The target was small ribosomal subunit protein uS8 from Nitrosomonas eutropha, an RNA-binding component of the ribosome. The site lay across several of its strands and their neighbouring loops, with a helix at one edge.

Target sequence: MCMTDPIADMLTRIRNAQAAEKKEVKIPSSKLKKAILKILKDEGYIESYQEIVSDGKLSVDICLKYFNGGPVISSLTRISKPGLRRYSSRNNLPKVMHGLGIAIVSTSKGVMTERSARAGGVGGELLCIVA

Starting minibinder, 70 residues: GEEYLERKRKNLFKLFYWLLEQLENGEMDPDMVEYIVNEIWNQTVKNSPFAEELKPLYEKILREVKRKRQ

This is the structural model for those sequences.
Amino acid sequence: MCMTDPIADMLTRIRNAQAAEKKEVKIPSSKLKKAILKILKDEGYIESYQEIVSDGKLSVDICLKYFNGGPVISSLTRISKPGLRRYSSRNNLPKVMHGLGIAIVSTSKGVMTERSARAGGVGGELLCIVA
Amino acid sequence: GEEYLERKRKNLFKLFYWLLEQLENGEMDPDMVEYIVNEIWNQTVKNSPFAEELKPLYEKILREVKRKRQ
């Protein structure tokens, strides 16, 4: 299979696993995927994740989180794609997202929430929105 | 159950209202609002039980994007 957007693939696998009420999902590992998963864990959207070796390849086991009969995550949306890049000041980032969810941004200072990027005075590429 | 579905419904409406607010306040470029709302619609909403309820708000956002672009 040709993998043109590995982040979109990870997010789709998470969405599909949650729809099937699975406890966990395994994906190929990467630094960017782990950075996103760390934010999802810290923000309470997944239970945990663990990097493992499977068949000689690095993979990540993601433990999904459920509450009151369904996934904690209501919406998991891939935003940035090839050809939709704009390095922007924080003017293009959401100003406030209290209680609604988070946006995950790739910045010169690393991958972080939009709140952290705004506090740090940086803009970046909007990777995904989680609610 | 019904609690999960209601939670998801409320969160999706809040997300769309947040986008409309970003557009109205000038906090986000109209082209970016259009792109984001379309991605949320396509990836989450259009095949969900909430599609018909959210469609008027989705269409309102798209109309307001066109108005702001002029």

All structures were predicted, and all changes in binding came from a computational model's assessment of them, not from measurement. Each round placed replacements in the binder's parent sequence, the best design up to that point, and was compared with it. The contact partners named for a binder residue always belong to the target.

## Round 1: K14A/L15F

In the binder's first helix, Lys14 rested against target Leu100, while Leu15 grazed Ser75, Met97 and Ala131. With K14A/L15F, predicted affinity fell sharply. Ala14 hardly reached Leu100, and Phe15 met target Ile129. Lost packing or an awkwardly fitting ring may have been responsible, but the two were not separated.

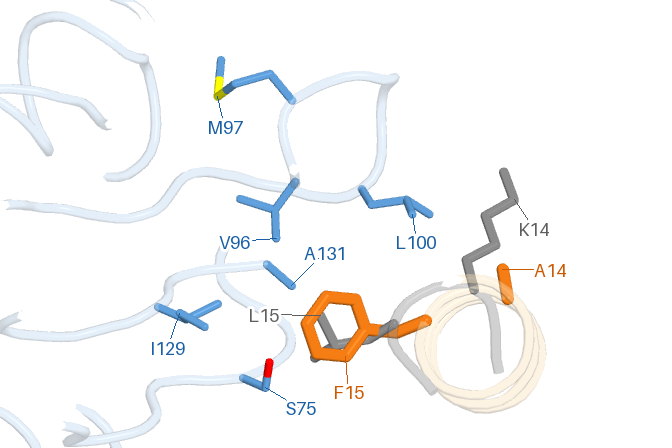
L15F and K14A near target Met97, Leu100 and Ile129, with old side chains gray, new ones orange and target residues blue. Here and below, any dashes link polar atoms that lie close in one sampled model; the text follows the consensus of the predictions, so the two can differ.

## Round 2: M32L/Q43R/T44D

In the second helix, Met32 had no lasting partner, Gln43 touched target Thr77 and hydrogen-bonded to the Arg78 backbone, and Thr44 lay against Ser75. The variant ranked far better and became the parent sequence.

Leu32 now leaned on target Arg86, and Asp44 hydrogen-bonded to Ser75. Arg43 lay against target Arg15 despite their like charges. Elsewhere, binder Trp18 and Glu21 gained contact with target His98, while a salt bridge to Lys95 disappeared. A carboxylate suits a serine hydroxyl, and leucine can cover an arginine's hydrocarbon stem, so both plausibly contributed, though neither was tested alone.

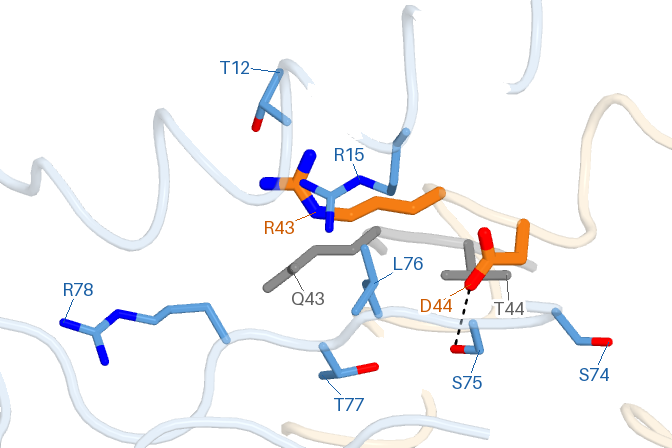
Q43R and T44D beside target Arg15, Ser75, Thr77 and Arg78.

## Round 3: N11F/E21L

Binder Asn11 and Glu21 made hydrogen bonds to target Ser74 and His98, respectively. Computed binding went down when both became hydrophobic. Phe11 spread over Ser74, Ser75, Met97 and Ala131, but Leu21 only brushed His98. The added packing apparently did not repay the lost hydrogen bonds.

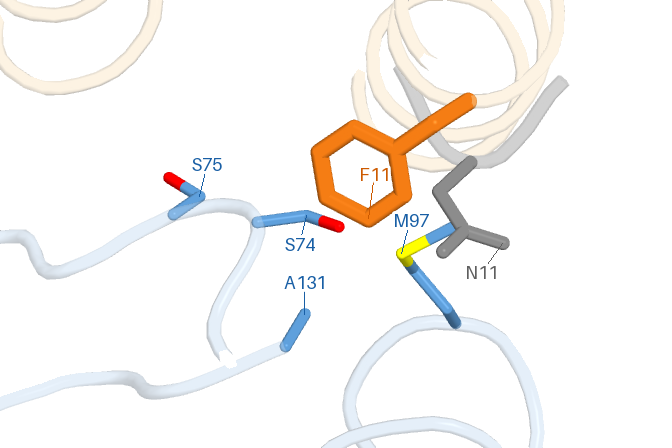
N11F among target Ser74, Ser75, Met97 and Ala131.

## Round 4: Y4S/Y35E

Binder Tyr4 covered the target loop from Gly69 to Pro71, while Tyr35 touched Ile79 and Lys81 and hydrogen-bonded to the Arg78 backbone. The double replacement ranked worse. Ser4 retained only Gly70, and Glu35 formed salt bridges with target Lys81 and Arg86. Surface charge pairs compete with water and may have been poor compensation for two aromatic rings.

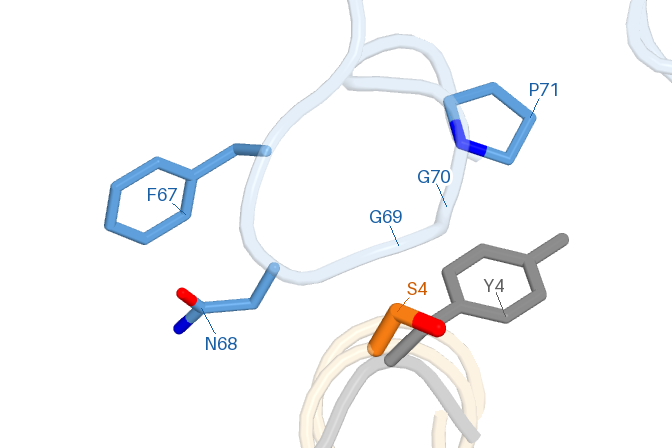
Y4S at the target loop from Phe67 to Pro71.

## Round 5: Y4L/W18F

Tyr4 sat on that same loop, while binder Trp18 stretched along target Pro94 to His98 and hydrogen-bonded to the Lys95 backbone. Y4L/W18F was expected to hurt badly, and the binder could not be placed reliably. Phenylalanine lacks tryptophan's breadth and its ring NH, a possible cause, although losing Tyr4 could also have mattered.

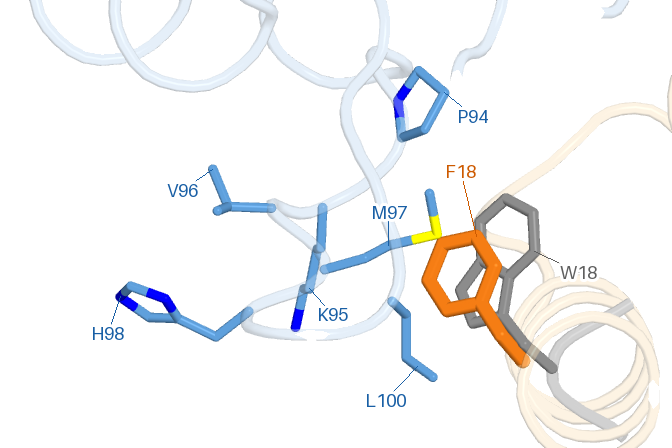
W18F with target Pro94 to His98 and Leu100.

## Round 6: K14Q/E39H

Binder Lys14 now only skimmed target Met97 and Leu100, and Glu39 rested on Thr77. Replacing both sent computed binding steeply down. Gln14 reached Leu100, His39 scarcely met Thr77, and binder Trp18 and Glu21 both let go of target His98. Those indirect losses may have contributed, but the contacts did not clearly explain so large a drop.

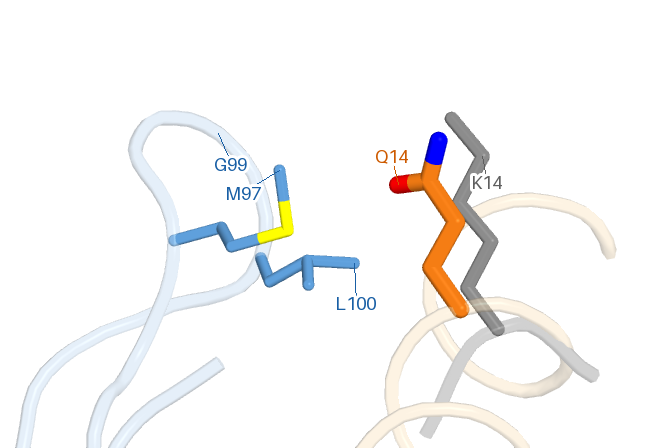
K14Q near target Met97, Gly99 and Leu100.

## Round 7: K8R/W18K/S48T

Binder Lys8 grazed target Ser74, Trp18 covered Pro94 to His98, and Ser48 had no regular partner. This combination ranked far worse. Arg8 gained a hydrogen bond to the Ser74 backbone and Thr48 stayed unengaged, but Lys18 held only Met97. A thin, flexible chain probably could not stand in for the broad indole ring.

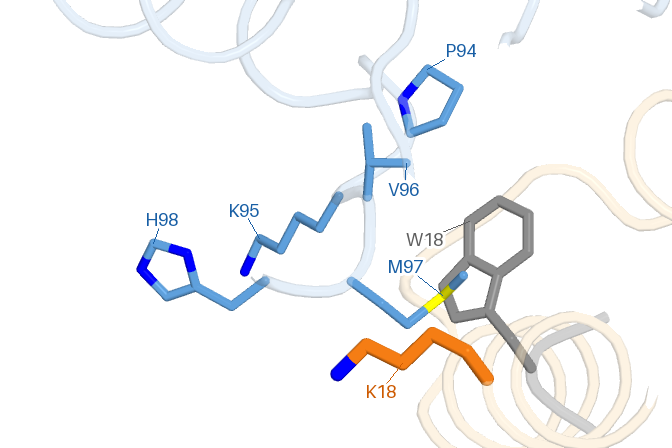
W18K along target Pro94 to His98.

## Round 8: G1S/R7F/W18R

Along with Trp18 on its loop, this round changed binder Gly1, which brushed target Gly69, and Arg7, which hydrogen-bonded to the backbones of Phe67, Gly70 and Pro71. Predicted affinity fell a long way. Ser1 bonded to the target's Asn68 backbone, but Phe7 merely touched Phe67, and Arg18 only Lys95. Two anchoring points had likely weakened at once.

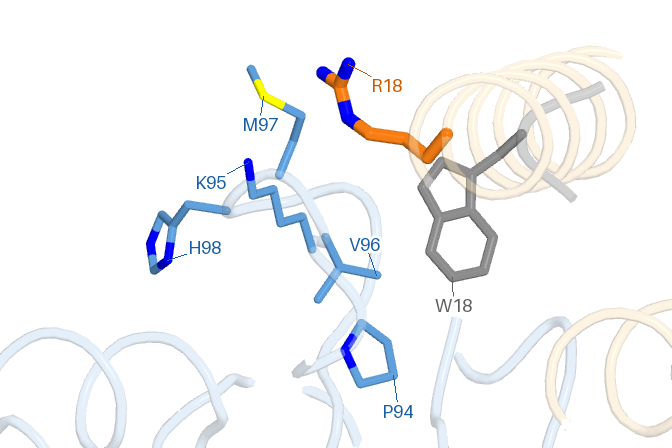
W18R with target Pro94, Lys95, Met97 and His98.

## Round 9: R7Y/K8R/W18R

In the parent sequence, Arg7 gripped the target's Phe67 loop, Lys8 skimmed Ser74, and Trp18 covered the Met97 loop. Computed binding dropped heavily with these replacements, and the binder shifted. Tyr7 found target Phe67 and Val72, Arg8 met Ser74, and Arg18 touched Lys95 and Met97. Every variant lacking Trp18 had fared badly, suggesting a central role, though it was never replaced alone.

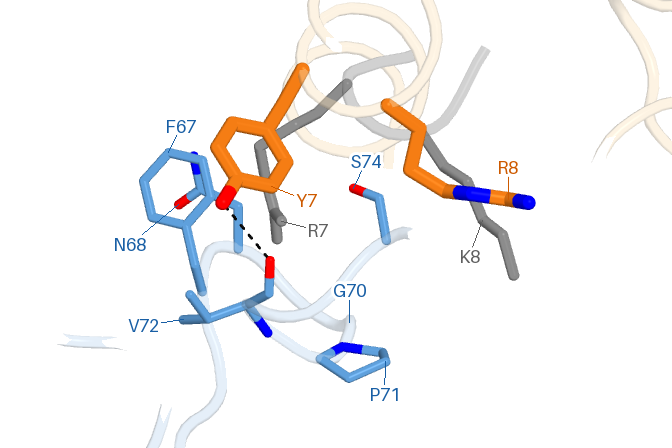
R7Y and K8R beside target Phe67, Pro71, Val72 and Ser74.

## Round 10: E3D/L32V

Binder Glu3 lay against target Asn68, and Leu32 against Arg86. Shortening both was expected to hurt. Asp3 and Val32 kept the same partners, so the contacts offered no explanation. Both residues favor helices less than those they replaced, which may have played a part.

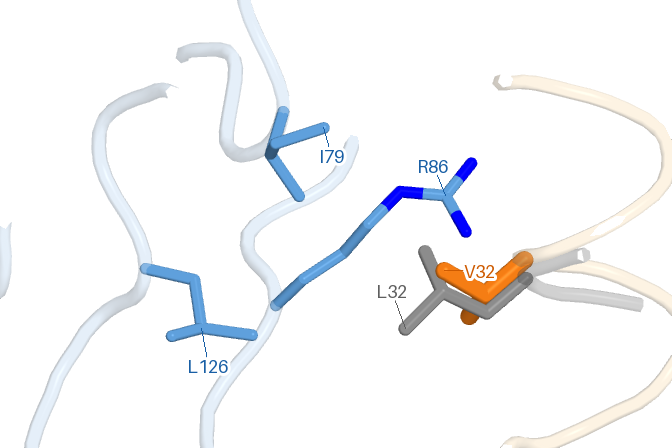
L32V near target Ile79, Arg86 and Leu126.

## Round 11: Y4A/L15S/R43K

Binder Tyr4 covered target Gly69 to Pro71, binder Leu15 touched Met97, and Arg43 lay beside target Arg15. The result ranked much worse. Ala4 lost Pro71 and Ser15 lost Met97, while Lys43 kept its like-charged neighbour. The hydrogen bonds to target His98 and Ser75 also vanished. Removing nonpolar bulk probably loosened the first helix's fit.

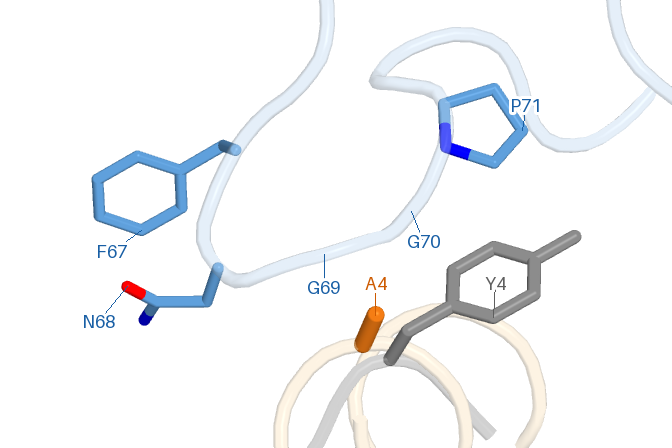
Y4A beside target Gly69, Gly70 and Pro71.

## Round 12: I40L/R43V/D44S

Binder Ile40 lightly touched target Ser75 and Thr77, Arg43 met target Arg15, and Asp44 hydrogen-bonded to Ser75. Predicted affinity fell steeply, and no dependable binding arrangement emerged. Losing the aspartate's bond was one plausible cause among the three changes.

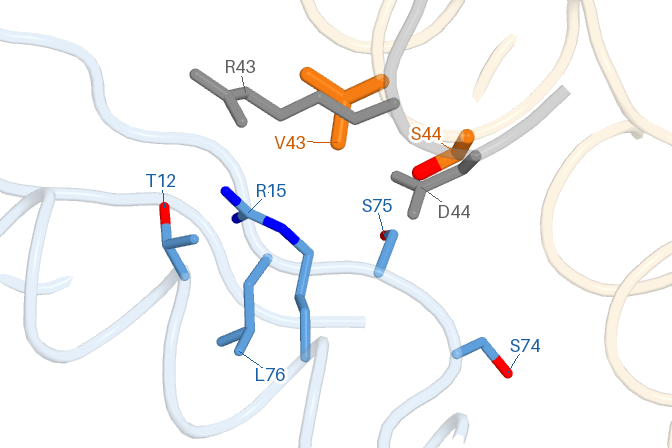
R43V and D44S with target Thr12, Arg15 and Ser75.

## Round 13: K8N/L32Y/Y35I

Binder Lys8 brushed target Ser74, Leu32 leaned on Arg86, and Tyr35 engaged Arg78, Ile79 and Lys81. Computed binding went far down. Yet Asn8 hydrogen-bonded to Ser74, and Tyr32 added target Leu126 and a bond to the Tyr87 backbone. Ile35 touched only Arg86. As in round 4, new contacts may have failed to make up for those of Tyr35.

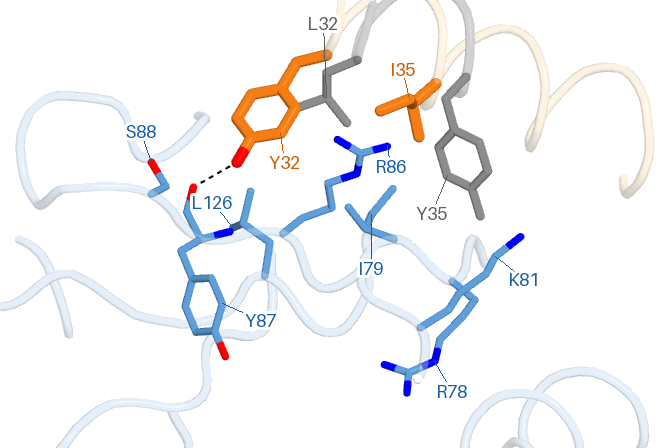
L32Y and Y35I among target Arg78, Ile79, Arg86, Tyr87 and Leu126.

## Round 14: N11I/K14A

Binder Asn11 hydrogen-bonded to target Ser74, and Lys14 made only glancing contact with Met97 and Leu100. Predicted affinity rose, and N11I/K14A joined the parent sequence.

Ile11 nestled against target Ser74, Met97 and Ala131, and Ala14 settled on Met97. Compact nonpolar side chains seemed to suit this methionine patch. K14A had also appeared in round 1, so its effect probably depended on its surroundings or was outweighed by the accompanying replacement.

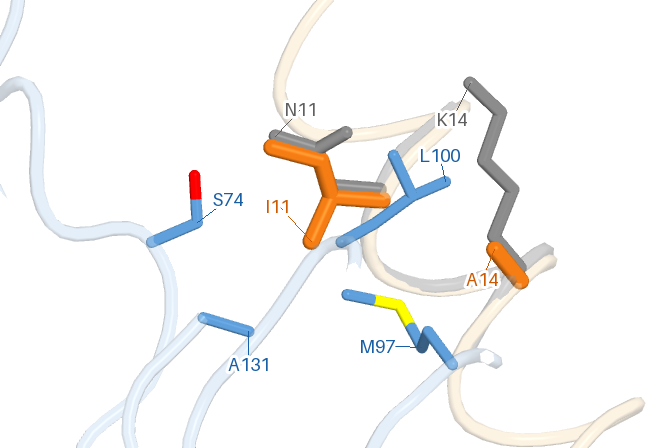
N11I and K14A with target Ser74, Met97, Leu100 and Ala131.

## Round 15: L12F/L15F/D29P

Binder Leu12 and Asp29 had no persistent partners, while Leu15 touched target Met97 and Ala131. The ranking was essentially unchanged. Phe12 reached target Ser74 and Ser75, Phe15 added Ile129, and Pro29 stayed clear. Binder Ile11 lost Ala131 and Ala14 lost Met97, so the rings may simply have traded one set of contacts for another. The parent sequence was kept.

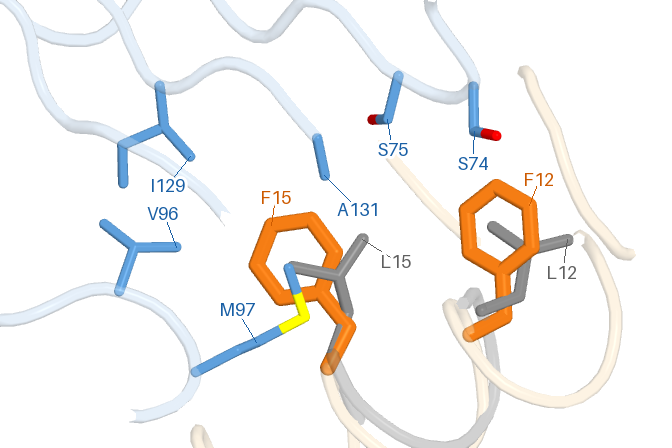
L15F and L12F near target Ser74, Ser75, Met97 and Ile129.

## Round 16: L15I/E21Q/D44L

Binder Leu15 lay on target Met97 and Ala131, while Glu21 and Asp44 hydrogen-bonded to His98 and Ser75. These replacements were expected to hurt greatly, and the binder's position became uncertain. Leucine's side chain cannot accept a hydrogen bond from serine, which offered one explanation, though the other changes could have shared the blame.

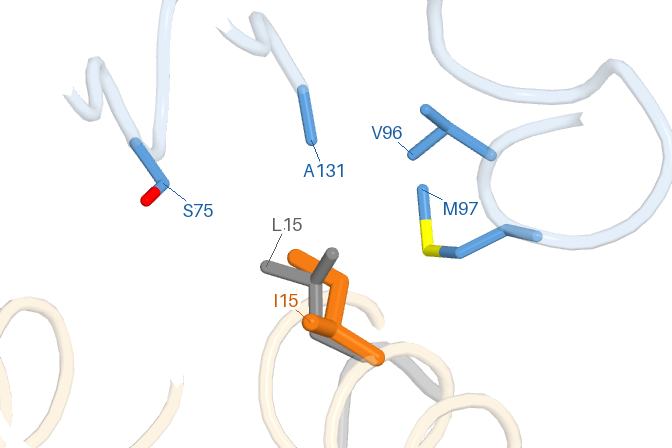
L15I, with the variant laid onto the parent sequence's pose, near target Ser75, Met97 and Ala131.

## Round 17: G1S/L12F/L15F

Binder Gly1 skimmed target Gly69, Leu12 was unengaged, and Leu15 touched Met97 and Ala131. Computed binding stayed about level, and the parent sequence remained. Ser1 bonded to the target's Asn68 backbone, while the phenylalanines repeated the gains and losses of round 15. A bond from a mobile chain end was perhaps worth little.

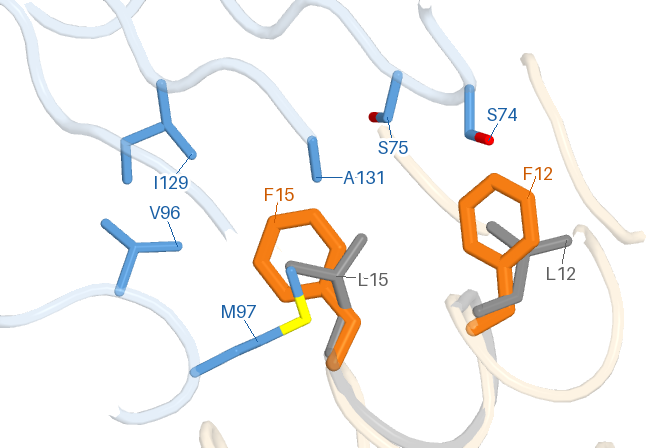
L15F and L12F beside target Ser75, Met97, Ile129 and Ala131.

## Round 18: R7A/E39I

Binder Arg7 hydrogen-bonded to the backbones of target Phe67 and Pro71, and Glu39 touched Thr77. The pair of replacements ranked worse. Ile39 kept Thr77, whereas Ala7 had no lasting contact. Losing arginine's reach and its hydrogen-bond donors seemed the likelier cause, even though binder Arg43 gained bonds to target Leu76 and Thr77.

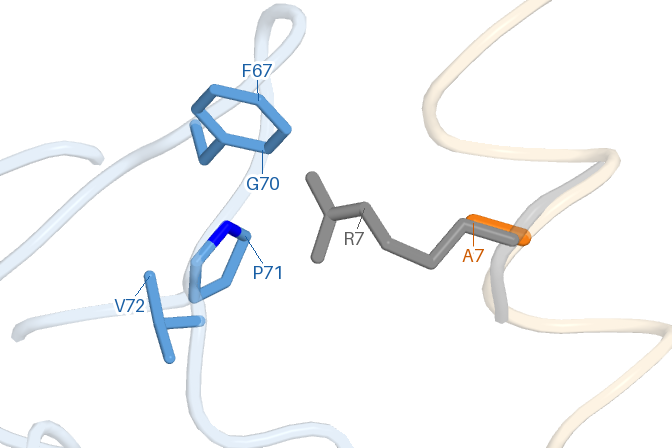
R7A opposite target Phe67, Gly70, Pro71 and Val72.

## Round 19: I11G/D44N

Binder Ile11 sat against target Ser74, Met97 and Ala131, and Asp44 bonded to Ser75. Predicted affinity fell drastically, leaving no trustworthy placement. Glycine removes the side chain and tends to destabilize helices, while asparagine is a weaker hydrogen-bond acceptor than aspartate. Either change could have been responsible.

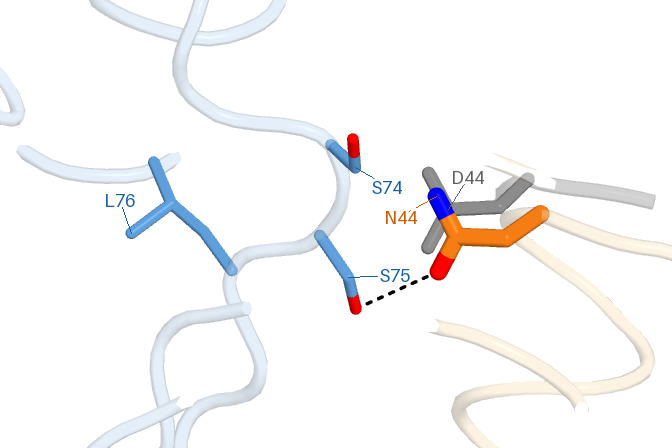
D44N near target Ser74, Ser75 and Leu76.

## The resulting design

The best design came from round 14. It carried N11I/K14A/M32L/Q43R/T44D, ranked far better than the start, and had a confidently predicted interface.

Final sequence: GEEYLERKRKILFALFYWLLEQLENGEMDPDLVEYIVNEIWNRDVKNSPFAEELKPLYEKILREVKRKRQ

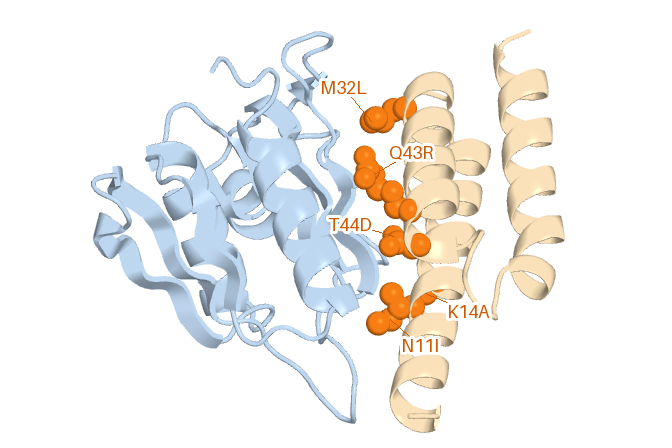
The final complex, with the target pale blue, the binder pale orange, and side chains that differ from the start as orange spheres.

On the binder's first helix, the predictions favored a tyrosine at position 4 over target Gly69 to Pro71, an arginine at 7 to bond with that loop's backbone, and a tryptophan at 18 along Pro94 to Met97. They also favored nonpolar Ile11, Ala14 and Leu15 around target Met97, and Glu21 reaching His98. Phenylalanines at 12 and 15 were tolerated in that setting but brought no gain.

On the second helix, they favored Leu32 against target Arg86, Tyr35 across Arg78, Ile79 and Lys81, and Asp44 bonded to Ser75. The contribution of Arg43, beside a like charge, remained unclear.

Because replacements always came in groups, these preferences are inferences. The predictions argued most strongly against giving up Trp18 or Asp44, and also against shrinking Tyr4 or Tyr35, removing the donors of Arg7, or stripping the nonpolar packing from binder positions 11 and 15.